# Shaping a nanobody interface on methylmalonyl-CoA mutase

The surface covered by this nanobody is a largely helical patch on the large subunit of a bacterial methylmalonyl-CoA mutase, where leucines and alanines lie among charged residues. All structures and binding effects described here, however plausible, are computed rather than measured.

Target sequence: MTFNQPPPYSPRVVMAKTSLDGHWRGITIVEHALREAGFEIVLLGMATRDEIMSAVIQEDPDLVGLNVGGRLDLVLSLVDEIAKLESPPPVIVGGIITPSAKRTLEALGVDAFPPGSKLTSIVEAAKRLTNFN

Starting nanobody: QVQLQESGGGLVQAGGSLRLSCAASGTTFRIPLMGWYRQAPGKEREFVATILPSGLAGYADSVKGRFTISRDNAKNTVYLQMNSLKPEDTAVYYCAVILGLGRPTTGDGGYWGQGTQVTVSS

Backbone model:
């Protein structure tokens, strides 16, 4: 019994927290929802800028997910550095994001999900950004 | 502290062009985000455009295709080329920088210039 076939591959997502706050549970909920949707997740947990960049280079992901915990400057630095890669993956960010920060990130092509964002909206964005259905 | 010097504002007829400049001084470190905001009388200050050191830029929908932001990293200077100006673009334009250091008093941890008036007449 097989439906058409298993997908030939799962899109890979590198996920990380960019701050020391203790609110990583939100990233785990997103991770679980993405796994249920068929994504392969490389979860770094809380990671430094250099650790995130090393993982992005090594894993060559289809999507990068960052949990912002009050360090917009760190997120912007990562977005800028990722944009310099030969084949830059799209970036989504979630967490504590002011309306002004959300507008700035979205103007830069980064989807932003402040607290209260629907989990289904995050999964739908990930599918769109990776062309995965 | 960071000091922002804006220039290039003025009066222009609809359909015209202006180029704004803003030099940032008083810092020895690279400014990660530079941009422009504007405030029309009786309205809230609104985002216009922003640019990262790589040249990656973002725009408000209302100015996309008409305005172009650029920066000179060596001079810590940001520019806004404004073409096809409309009366609705009339506002005080503020240079803005976001450092990631300094006070998080603006929600984004940024500093503002004093502004330069742009007036677009019909």

Initially, CDR2 supplies most contacts. Its T50, L52 and L56 together cover target L76, D80, A83 and L108, while its S54 hydrogen-bonds to target D80. In CDR1, L33 meets target L76, and framework F47 rests against target R103 and A107. Each variant mutates the best nanobody so far, called the incumbent.

## 1. L101E and G107E

Glutamates replace two CDR3 residues that lack stable target contacts. Checked in silico, the pair looks like an upgrade and is carried forward. E101 only grazes target D73, and E107 target S100, while binder R30 approaches the similarly charged target K84. These contacts do not explain the gain, and neither mutation can be credited alone.

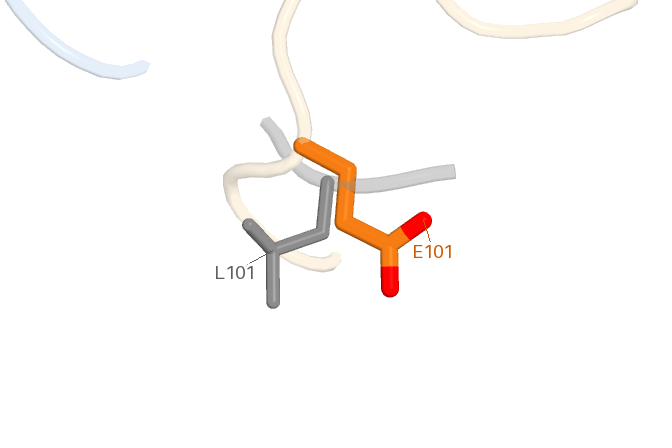
L101E is shown with the old side chain gray and the new one orange; target residues, blue in other close-ups, are too distant to be drawn. Here and below, any dashes link polar atoms that lie close in one sampled model; the discussion ignores those that don't recur across predictions.

## 2. G100L

In CDR3, G100 only brushes target D73. G100L is a probable improvement in modelled binding and joins the incumbent. The leucine lies against target D73 and L74, binder E101 gains a backbone hydrogen bond to D73, and binder R30 leaves target K84. Added nonpolar surface probably helps seat the loop against the helix.

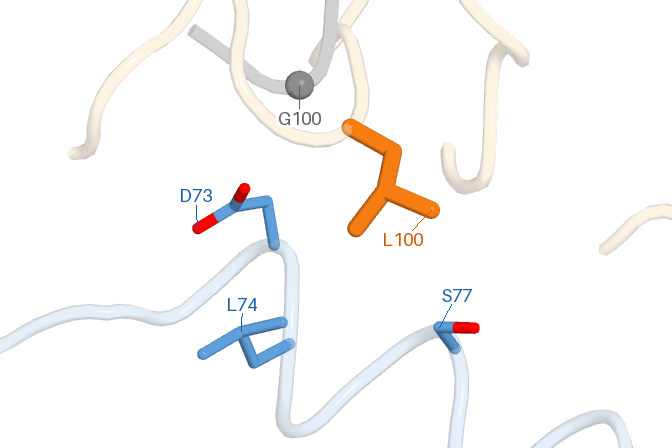
G100L is shown with target D73, L74 and S77.

## 3. G58W and D108I

G58 in CDR2 skims target A107 and L108, while D108 in CDR3 hydrogen-bonds to target T98 and S100. The pair is predicted to be strongly affinity-reducing and is discarded. No reliable pose emerges. Isoleucine cannot form side-chain hydrogen bonds, and tryptophan may crowd the helix, so either could be responsible.

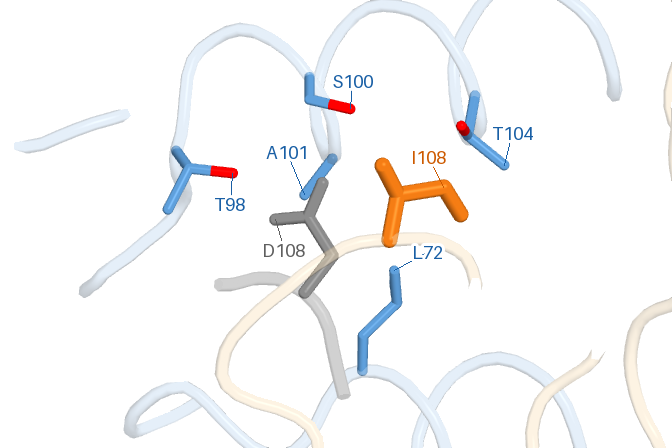
D108I, laid onto the incumbent's pose, is shown with target L72, T98, S100, A101 and T104.

## 4. L56M and L99T

L56 in CDR2 rests on target L108, and L99 in CDR3 grazes target D73. Set against the incumbent, this variant is a weaker predicted binder and is dropped. M56 additionally reaches target V79 and A83, but T99 has no stable contact, and binder E101 loses its backbone bond to D73. A loosened CDR3 may outweigh the added packing.

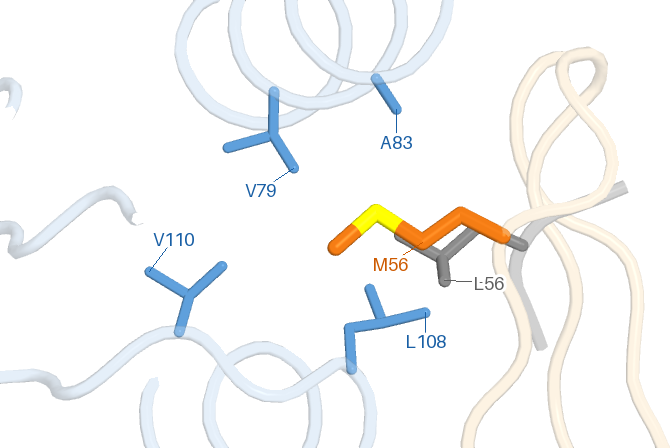
L56M is shown with target V79, A83, L108 and V110.

## 5. L56W

The same CDR2 leucine, resting on target L108, now becomes tryptophan. According to the model, L56W likely diminishes binding, so leucine stays. W56 contacts target A83 and L108 and hydrogen-bonds to the latter's backbone. The pose shifts: binder L100 gains target L72, L76 and T104, while E101 loses its bond to target D73. Accommodating the large ring apparently costs more than the new contacts return.

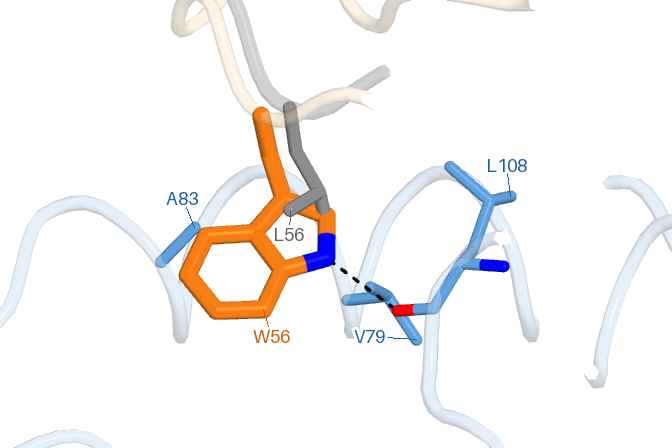
L56W is shown with target V79, A83 and L108.

## 6. R30Q and E101A

R30 in CDR1 lies near the likewise positive target R49, and E101 in CDR3 makes a backbone hydrogen bond to target D73. The takeaway is that predicted binding deteriorates, and the incumbent stands. Neither new residue holds a target contact. Alanine retains the backbone groups, so the lost bond may reflect altered loop geometry, although the two mutations are not separated here.

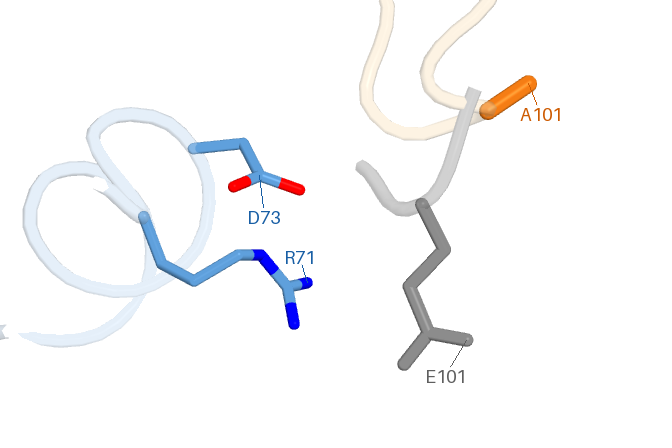
E101A is shown with target R71 and D73.

## 7. L33V and G58S

L33 in CDR1 contacts target L76 and T104, while G58 in CDR2 skims target A107 and L108. In silico, the pair looks like a severe downgrade and is set aside. The complex cannot be placed with confidence. Valine may fall short of its partners, or serine may intrude where glycine fits.

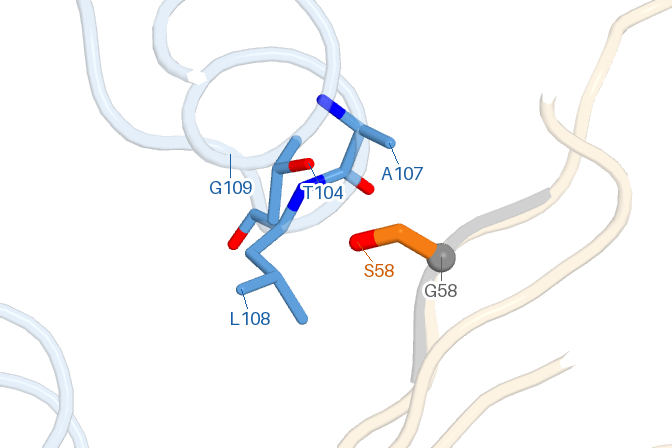
G58S, laid onto the incumbent's pose, is shown with target T104, A107, L108 and G109.

## 8. G110L

G110 in CDR3 has no persistent target contact. G110L is computed to be a probable improvement and is retained. The leucine makes no stable contact either, but binder D108 now nestles against target L72 and T98, while binder L52 loses target L76. The benefit seems indirect, perhaps because replacing a flexible glycine restricts the loop's shape.

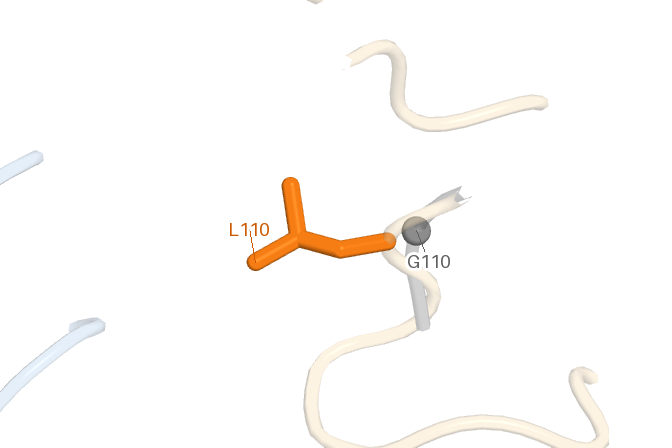
G110L is shown with no target residue near enough to be drawn.

## 9. S54P and G102S

S54 in CDR2 makes backbone and side-chain hydrogen bonds to target D80 and touches target K84. G102 in CDR3 makes a backbone hydrogen bond to target R71. The prediction marks the pair as strongly affinity-reducing, and it is rejected. No dependable pose is found. Proline lacks both serine's hydroxyl and its amide hydrogen, a plausible cause, though G102S may also distort CDR3.

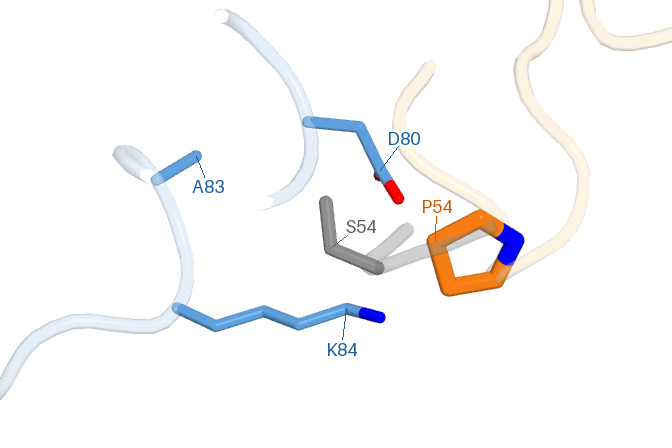
S54P is shown with target D80, A83 and K84.

## 10. L100F

L100 in CDR3 lies against target D73 and L74. Compared with the incumbent, the L100F variant is a much weaker predicted binder, so leucine remains. In a shifted pose, the ring meets target L72, D73 and L76. Binder P32 loses target D73 and L76, and binder L52 trades target V79 for L76. The site seems to reward a side chain of moderate size, whereas a rigid ring displaces neighbouring contacts.

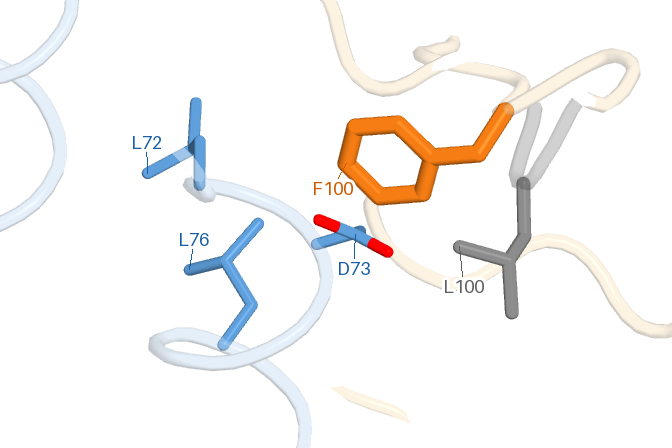
L100F is shown with target L72, D73 and L76, with the old binder laid onto the new pose.

## 11. D108H

D108 in CDR3 contacts target L72 and T98 and hydrogen-bonds to the latter. From the model, D108H likely diminishes binding sharply, and it is not kept. Histidine retains only L72, while binder P32 loses its packing and E101 its bond to target D73. A compact carboxylate accepting a hydrogen bond probably helps hold CDR3 in place.

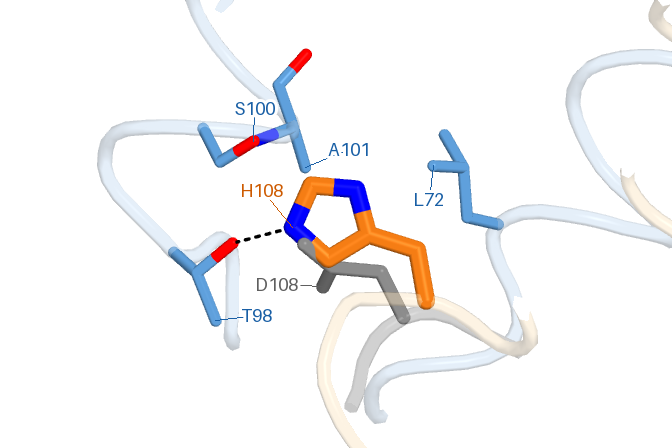
D108H is shown with target L72, T98, S100 and A101.

## 12. L52F

L52 in CDR2 sits among target V79, D80 and L108. With L52F, predicted binding deteriorates greatly, and the incumbent is unchanged. Phenylalanine keeps those partners and adds target L76, but the pose moves, separating binder P53, I98 and L100 from target D80, D73 and L74, respectively. The ring may act as a wedge in a space that leucine already fills.

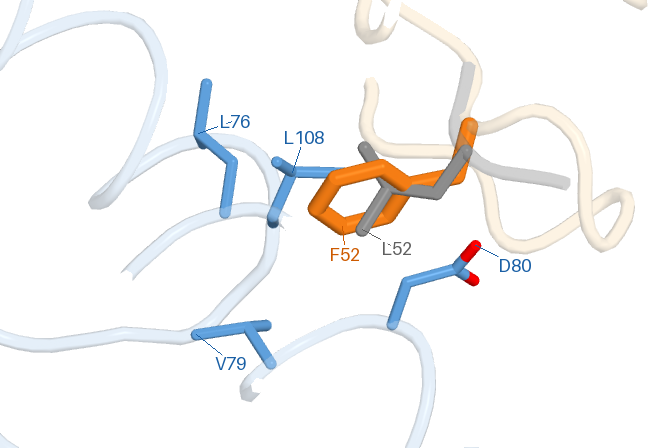
L52F is shown with target L76, V79, D80 and L108.

## 13. P53Y and L99I

P53 in CDR2 leans on target D80, and L99 in CDR3 grazes target D73. Checked computationally, the pair looks like a major downgrade and is discarded. Y53 makes a backbone hydrogen bond to D80 and I99 remains peripheral, but binder P32 loses target D73 and L76, and binder L56 loses target L108. Removing proline's constraint may reshape CDR2, although L99I could contribute.

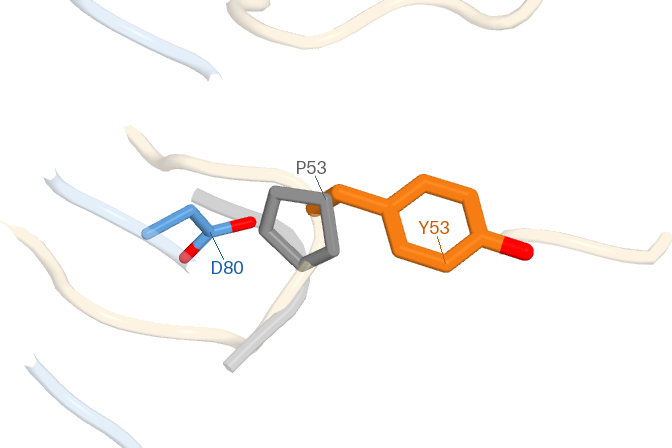
P53Y is shown with target D80.

## 14. L56F and G58N

Within CDR2, L56 contacts target A83 and L108, while G58 skims target A107 and L108. The modelled result is a probable large impairment, so neither mutation is kept. F56 retains only A83, while N58 presses against A107 and L108 and hydrogen-bonds to the A107 backbone. The pose shifts, and binder L33 and T50 lose target L76 and L108, respectively. The added bulk plausibly pushes the interface out of register.

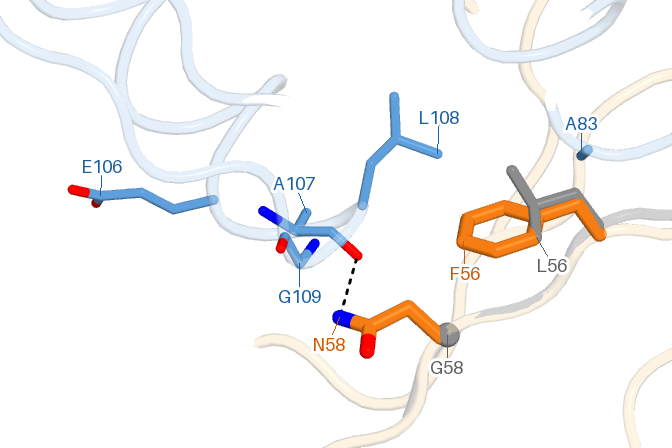
G58N and L56F are shown with target A83, E106, A107, L108 and G109, with the old binder laid onto the new pose.

## 15. L33Q and A57I

L33 in CDR1 rests on target L76, and A57 in CDR2 lightly touches target A107 and L108. The pair is expected to be strongly affinity-reducing and is dropped. The binding geometry is left uncertain. A polar amide may suit the target leucine poorly, or branched isoleucine may crowd the neighbouring helix.

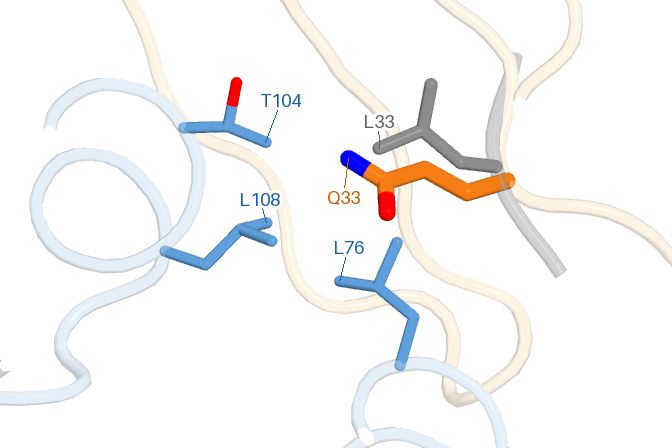
L33Q, laid onto the incumbent's pose, is shown with target L76, T104 and L108.

## 16. R30N

R30 in CDR1, near the positive target R49, is now mutated alone. Set against the incumbent, R30N is a roughly equivalent predicted binder and is not adopted. Asparagine makes no lasting contact, so the like-charge pairing apparently costs little. This suggests, without proving, that E101A drives the loss in variant 6.

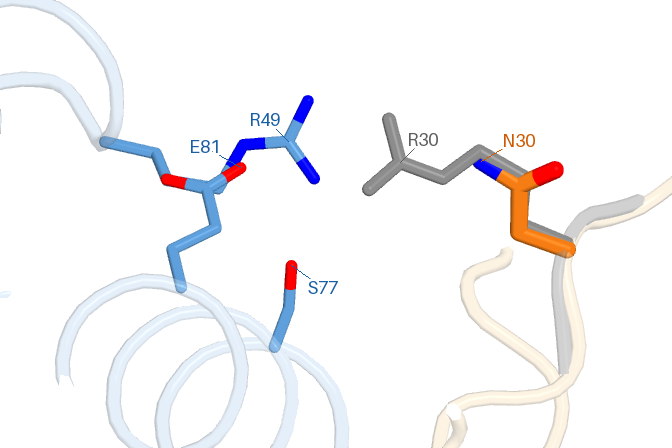
R30N is shown with target R49, S77 and E81.

## 17. I98Y

I98 in CDR3 lies against target L72 and D73. The model indicates that I98Y likely diminishes binding, so isoleucine stays. Tyrosine keeps both partners and hydrogen-bonds to the D73 backbone, but binder P32 loses target D73 and L76, and binder L100 loses target L74. The new bond probably fails to repay the disturbed packing.

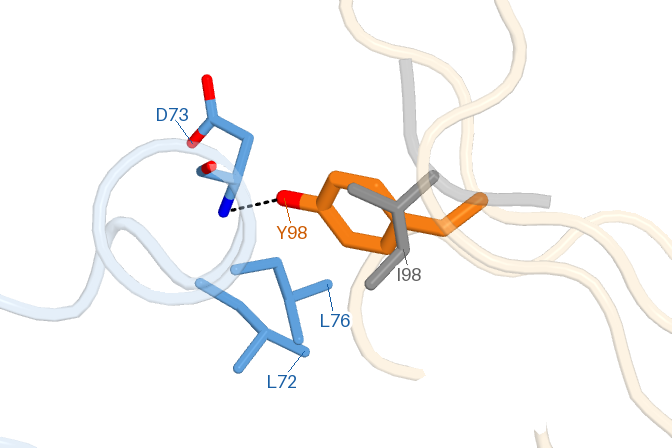
I98Y is shown with target L72, D73 and L76.

## 18. T50V

T50 in CDR2 contacts target L108. With T50V, predicted binding holds about steady, and threonine is retained. The similarly shaped valine touches target T104 as well as L108, suggesting that shape matters more here than the hydroxyl.

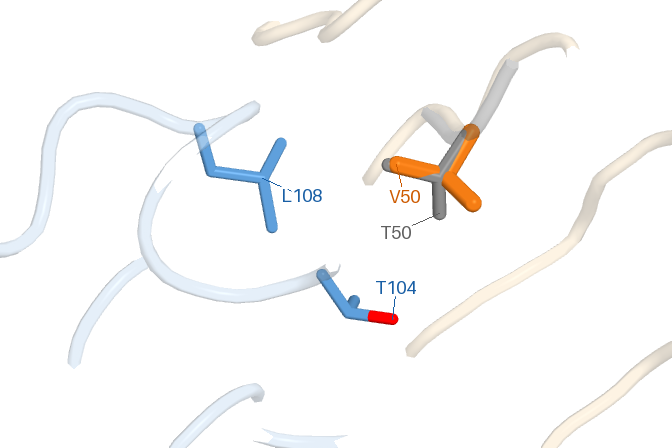
T50V is shown with target T104 and L108.

## The resulting design and the target's preferences

The best design carries G100L, L101E, G107E and G110L, all in CDR3. It is predicted to bind far better than the starting nanobody, with a confidently modelled interface.

Final nanobody: QVQLQESGGGLVQAGGSLRLSCAASGTTFRIPLMGWYRQAPGKEREFVATILPSGLAGYADSVKGRFTISRDNAKNTVYLQMNSLKPEDTAVYYCAVILLEGRPTTEDGLYWGQGTQVTVSS

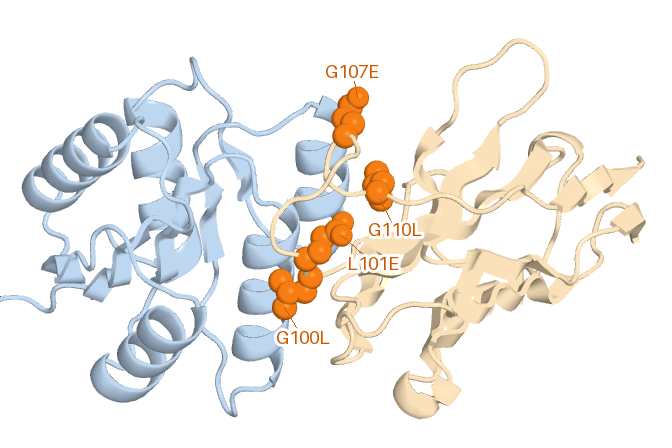
The final complex is shown with the target pale blue, the binder pale orange and the side chains that differ from the start as orange spheres.

The predictions favor moderately sized aliphatic side chains over target L76, V79, A83 and L108, supplied by binder L33, L52 and L56, with threonine or valine at position 50. Beside them, binder P53 and S54 engage target D80 through packing and hydrogen bonds. The evidence for positions 33, 53 and 54, and for keeping 57 and 58 small, comes only from paired mutations.

In CDR3, the predictions favor I98 and L100 against target L72 to L74, backbone hydrogen bonds from E101 and G102 to the target's R71 and D73 region, and a compact acceptor, D108, at target T98. Leucine is preferred to glycine at binder position 110, apparently for its effect on the loop.

They disfavor aromatic replacements at binder positions 52, 56, 98 and 100, and histidine at 108. Several predicted losses also separate binder P32 from target D73 and L76. On this surface, an added contact is unlikely to help if it dislodges the packing already in place.